Scientist: The target is an ABM domain-containing protein from bacteria.

Target sequence: MIAVIFEVYPAAGREALYLDHAAALRPQLEQIEGFISVERFQSLTDPLKLLSLSFFTDEAAVARWRAVSDHQAAQSAGRNGVFDGYRLRVAHVLRDYGKDDRVQAPQP

Starting minibinder: GLDEAEEAVKATHRIYVKGPEPDKAVKKLFDRARKAAKKAKSKEDAKAAVKKVLVKSFRTEPEFKKYRLALLLTAYQYLFGGGSLNQ

Predicted structure:
């Protein structure tokens, strides 16, 4: 499982444009084989910062999304002033467990 | 709907601003949005009219503009998009 960790500063006055663009892309993302989930979070300490957190089954799924998505267009849209700044991290998920799903939880 | 969205926007706004005056400002905003929705000739036009009112207010009004990103995210969750948003 791959985590895609996107910290973003939408450009001042263009926050709704970013959200509209993301909503328009959602149906295509959901059709990507190996897409698991995506959610956005507001930073509590920086009112101008979002986190977009998504999960995919493998790097091939991430590559399929990048080939289809306006992700490359979002890089170009960054040139068009949609973002004041961003940072992207692609990471392997080493363990995936929760309150009720303990199979991958660390051994005592 | 607009009633659920108003309560959610009040809750988000209270994270940053305390007291009864912030809730009144959110109520006044949603009353303007309801008026704009009633003037619209279709569901699509009503949704667009509400979006225009909320987006402009969150971007420009002193009561909201410092926290506009959080308020916009909340409004989109309830009114303008299906659940989670991409990128």

Colleague: All structures and binding changes here are computed predictions, not experimental observations.

Scientist: What do the binder substitutions V55A and Q87M do in the first trial?

Colleague: Val55 rests against target Ala16, while Gln87 has no steady partner. The pair ranks lower and cannot be placed reliably. Alanine may be too short to cover Ala16.

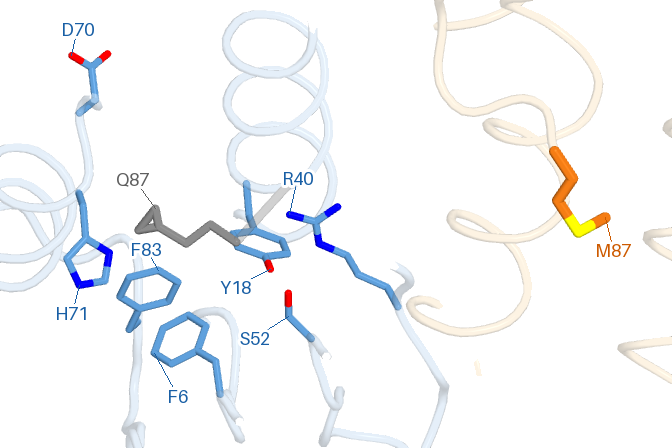
Q87M overlaid on the earlier pose near target Phe6, Arg40 and Ser52, with the old side chain gray, the new orange and target residues blue. Dashes in these pictures mark polar contacts in a single prediction; the text goes by what most predictions agree on, which may be fewer bonds.

Scientist: What about R59E with L85Q?

Colleague: Arg59 grazes target Gly13, and Leu85 grazes target Arg26 and Val38. The pair is predicted to be harmless, but is not kept. Glu59 sits near target Glu15, and that repulsion may offset a new hydrogen bond from binder Tyr16 to the target's Ser43 backbone.

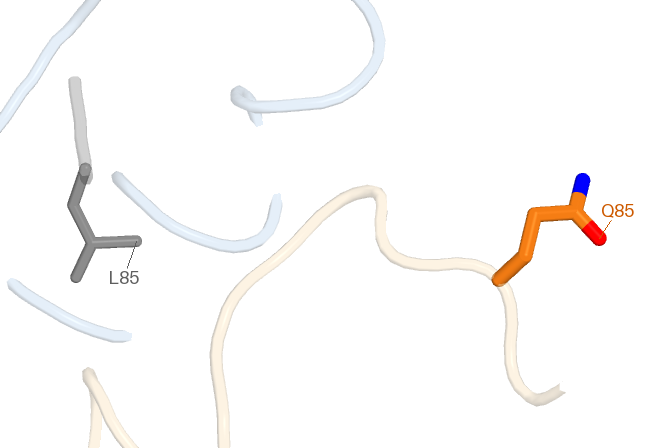
L85Q, with the old binder overlaid on the new pose and no target residue close enough to draw.

Scientist: And L69A with S84D?

Colleague: Leu69, in helix 4, touches target Pro10, Glu15, Gln42 and Leu48 through Leu50; Ser84 brushes target Arg26. Predicted binding is stronger, making this the parent sequence. Ala69 keeps Leu48 and Leu50, Asp84 has no steady contact, and binder Ile15 and Tyr16 gain target Leu44. A smaller residue at 69 may let helix 1 settle closer, though neither substitution is tested alone.

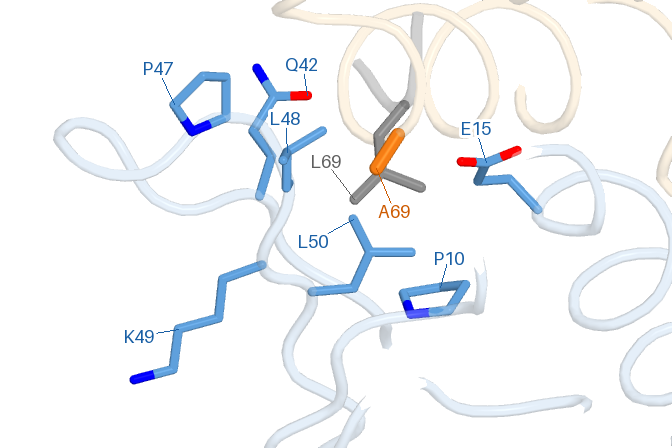
L69A beside target Pro10, Glu15, Leu48 and Leu50.

Scientist: How do Y16L and K51Y fare?

Colleague: Tyr16 bonds to the target's Ser43 backbone and lies against its Leu44 and Pro47; Lys51 forms a salt bridge with target Asp20. The variant ranks far lower, with no dependable pose. Losing either polar link could be responsible.

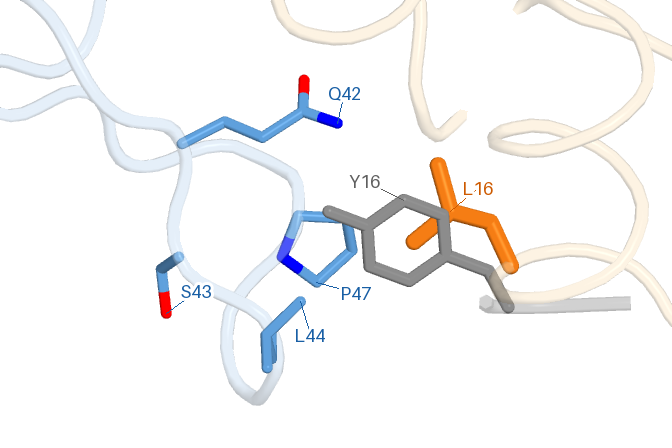
Y16L beside target Ser43, Leu44 and Pro47.

Scientist: What does R59Q do alone?

Colleague: Arg59, in helix 3, leans on target Gly13. The substitution is predicted to be helpful and is kept. Gln59 retains that contact and hydrogen-bonds to the target's Ala16 backbone, while binder Thr12 gains a bond to target Gln42. A neutral amide of this length seems suited to the exposed backbone.

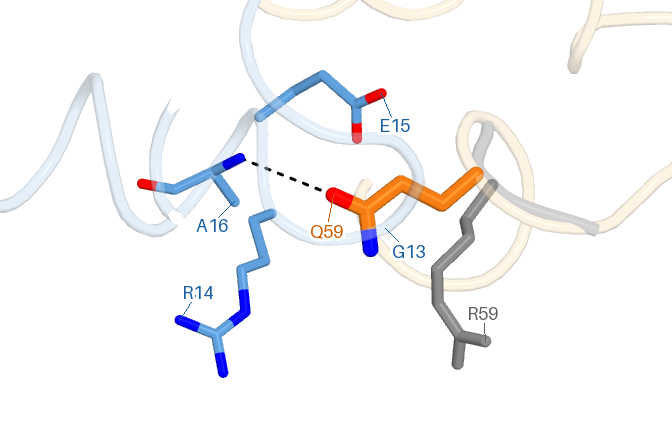
R59Q beside target Gly13 through Ala16.

Scientist: And A70Y?

Colleague: Ala70, in helix 4, sits against target Gln42 and shares a backbone hydrogen bond with target Pro47. Predicted binding is much weaker, and no convincing complex emerges. There is probably no room for a ring.

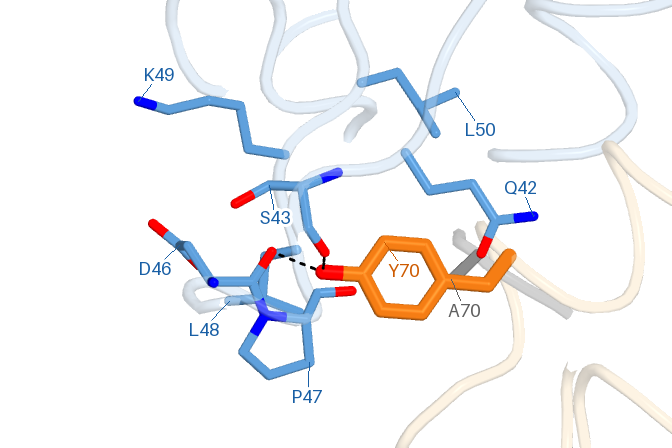
A70Y beside target Gln42, Pro47 and Leu50.

Scientist: What happens with L72V and T74N?

Colleague: In the same helix, Leu72 touches target Glu15 and Thr74 hydrogen-bonds to target Gln42. Together they are predicted to be very harmful. Both new residues keep those contacts, but binder Thr12, Gln59 and Ala70 lose hydrogen bonds. Valine and asparagine are poor helix formers and might shift helix 4.

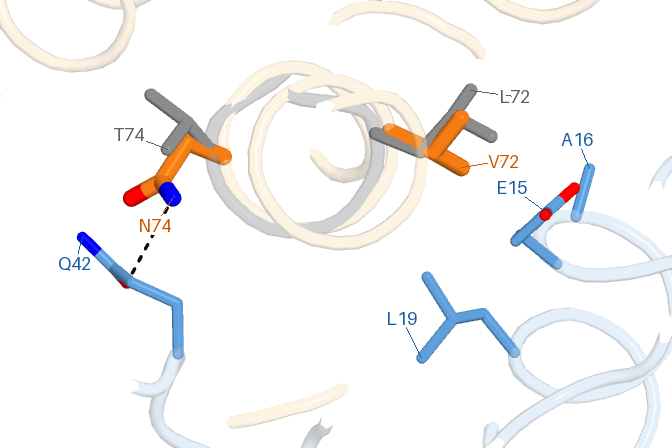
L72V and T74N beside target Glu15, Ala16 and Gln42.

Scientist: How about Y76R with Q87E?

Colleague: Tyr76, also in helix 4, covers target Ala16, Leu19 and Asp20 and hydrogen-bonds to that aspartate; the terminal Gln87 only skims the target. This ranks far lower, with its placement uncertain. Arginine could complement Asp20 in charge, but probably cannot replace the ring's packing.

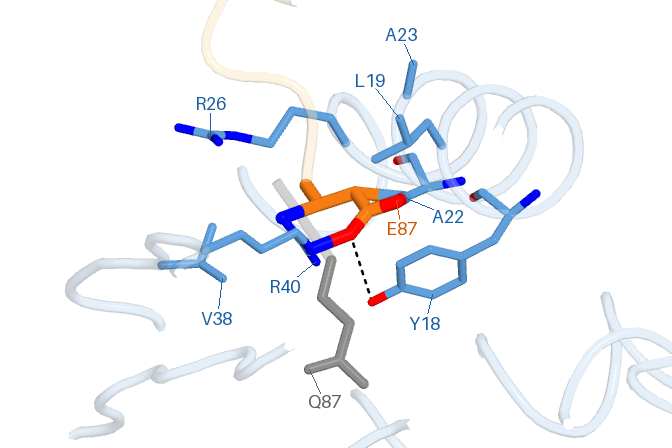
Q87E near target Arg26, Val38 and Arg40.

Scientist: And Y67L, T74K and Y76F together?

Colleague: Tyr67, in a loop, touches target Pro47, while Thr74 and Tyr76 bond to target Gln42 and Asp20. Predicted binding weakens. Leu67 and Phe76 preserve the packing, but Phe76 lacks the bonding hydroxyl and Lys74 hardly reaches Gln42. Binder Thr12 and Gln59 also lose bonds, so missing polar links are a plausible cause.

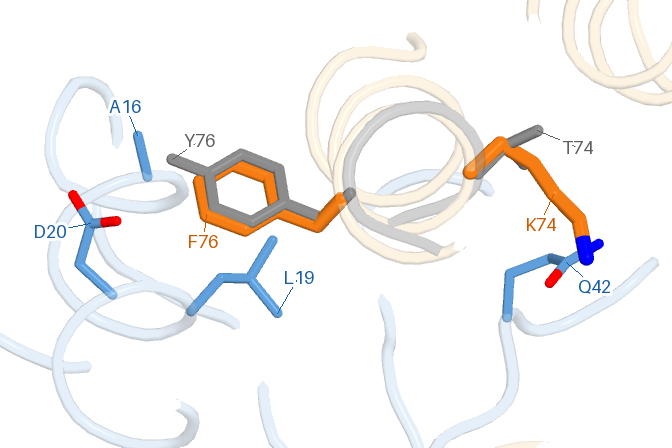
Y76F and T74K beside target Leu19, Asp20 and Gln42.

Scientist: What comes of I15T, L72H and G83W?

Colleague: Ile15 meets target Leu44, Leu72 meets target Glu15, and Gly83's backbone bonds to target Arg26. The combination is predicted to be harmful. Thr15 and His72 keep their partners, but Trp83 loses its own, and binder Thr12 and Gln59 again lose hydrogen bonds. The blame cannot be assigned to one substitution.

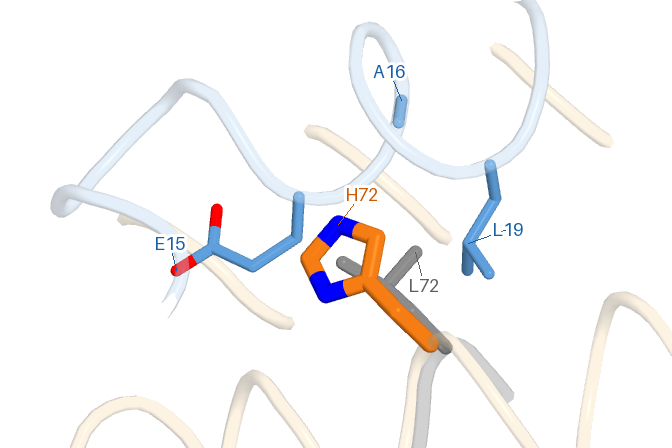
L72H beside target Glu15, Ala16 and Leu19.

Scientist: What about A70V with D84W?

Colleague: Ala70 adjoins target Gln42 and Pro47, and Asp84, in the tail, grazes target Arg26. The design ranks much lower. Val70 keeps the backbone bond, Trp84 finds no steady partner, and binder Thr12 loses its bond to Gln42. Even valine may crowd this spot, though the contacts hardly explain so large a drop.

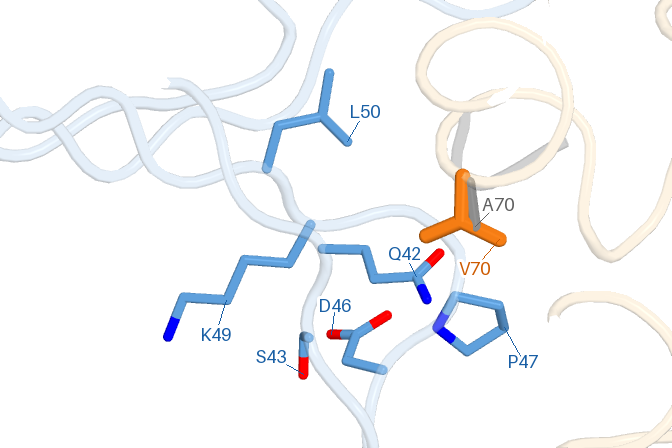
A70V beside target Gln42, Pro47 and Leu50.

Scientist: And Q59S with L85D?

Colleague: Gln59 bonds to the target's Ala16 backbone, and Leu85's backbone bonds to target Arg40. Predicted binding is weaker. Neither replacement holds a steady contact; serine is probably too short to span the gap.

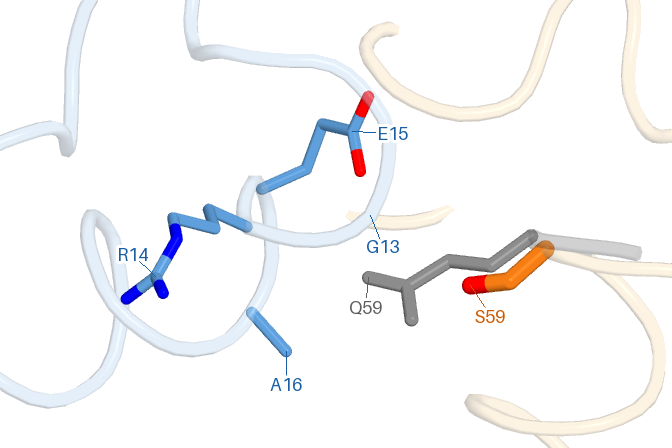
Q59S near target Gly13 through Ala16.

Scientist: How does a trial of Y16W and N86F turn out?

Colleague: Tyr16 engages target Ser43, Leu44 and Pro47, and Asn86 contacts target Val38 and Arg40. The ranking is essentially unchanged, so the parent sequence stays. Trp16 trades the hydrogen bond for packing along target Leu44 through Pro47, while Phe86 disengages. Gains and losses may cancel.

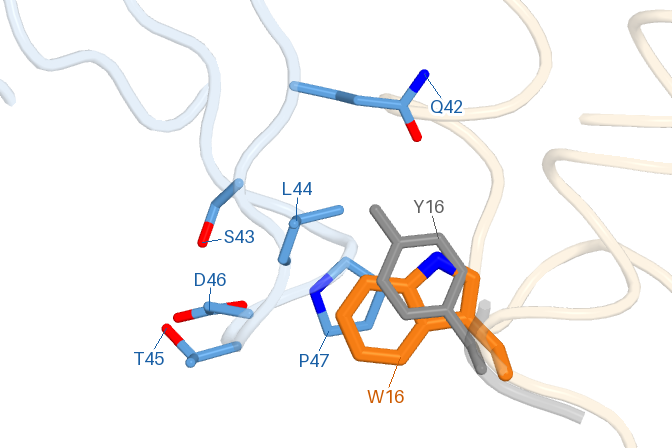
Y16W beside target Gln42 through Pro47.

Scientist: What if Y16W comes with R68A?

Colleague: Tyr16 starts with the same partners; Arg68, in helix 4, touches target Ala12 and Leu48 and forms a salt bridge with target Glu15. This ranks higher, and both are carried forward. Trp16 spreads across target Ser43 through Pro47, and Ala68 still touches Glu15. The salt bridge appears dispensable here, and trimming arginine may help the larger ring settle.

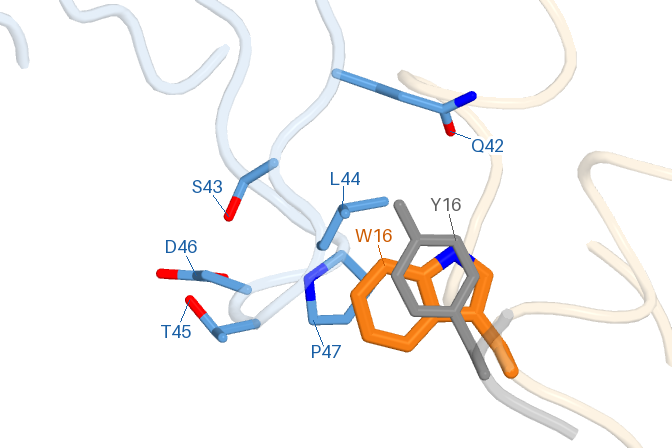
Y16W with target Ser43, Leu44, Thr45, Asp46 and Pro47.

Scientist: And Y76M by itself?

Colleague: Tyr76 lies against target Leu19 and bonds to target Asp20. The substitution is predicted to be very harmful. Met76 touches target Ala16 and Leu19 but loses Asp20, and binder Leu73 loses target Leu50. Hydrophobic contact alone seems insufficient here.

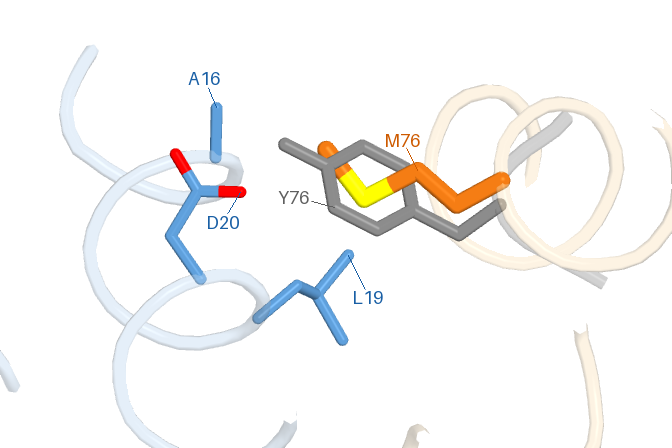
Y76M beside target Ala16, Leu19 and Asp20.

Scientist: What do K66L and A70I do?

Colleague: Lys66, in a loop, brushes target Pro47 and Leu48, and Ala70 rests on target Gln42. Predicted binding is far weaker, with no reliable placement. Crowding at 70 would fit the tyrosine and valine results too.

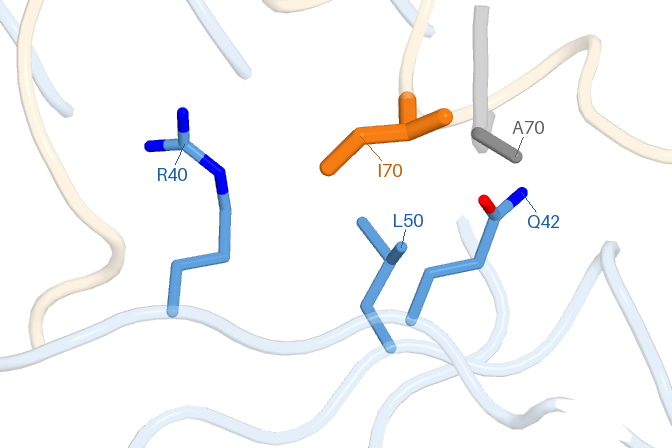
A70I beside target Arg40, Gln42 and Leu50.

Scientist: And I15N, D84S and L85P?

Colleague: Ile15 touches target Leu44, Asp84 skims target Ala23 and Arg26, and Leu85 lies against target Arg40. The trio ranks higher and is kept. Asn15 and Ser84 make only glancing contacts, Pro85 has no steady one, and binder Gln59 gains target Arg14. These contacts do not readily explain the improvement.

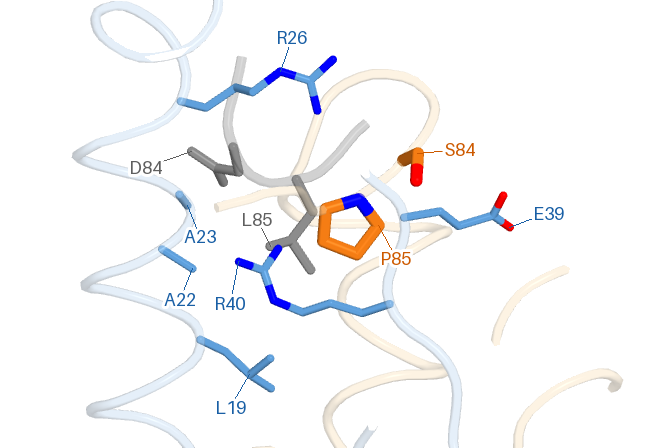
L85P and D84S near target Ala23, Arg26 and Arg40.

Scientist: Which design is best overall?

Colleague: That one, which ranks far above the start and has a confidently predicted interface. It carries I15N, Y16W, R59Q, R68A, L69A and L85P, with position 84 back to serine.

Final sequence: GLDEAEEAVKATHRNWVKGPEPDKAVKKLFDRARKAAKKAKSKEDAKAAVKKVLVKSFQTEPEFKKYAAALLLTAYQYLFGGGSPNQ

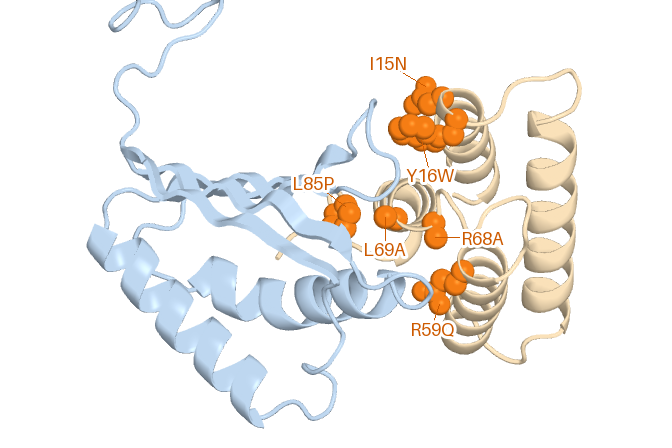
The final complex, with the target pale blue, the binder pale orange and side chains that differ from the start as orange spheres.

Scientist: So what does this target want from a binder?

Colleague: The predictions favor a close-fitting helix 4, with alanines at 68, 69 and 70, Leu72 against target Glu15 and Ala16, and Leu73 across target Arg40 through Gln42 and Leu50. Binder Thr74 bonds to target Gln42, and Tyr76 supplies both a ring for target Leu19 and a hydroxyl for target Asp20.

Around that helix, they favor glutamine at 59 to bond with the target's backbone near Ala16, and a large aromatic at 16 to cover its loop from Ser43 to Pro47. Binder Lys51 and Val55 stay on target Asp20 and Ala16, though neither is tested alone. The predictions argue against enlarging Ala70, replacing Tyr76 or putting poor helix formers into helix 4, and give little reason to pursue contacts through the binder's tail.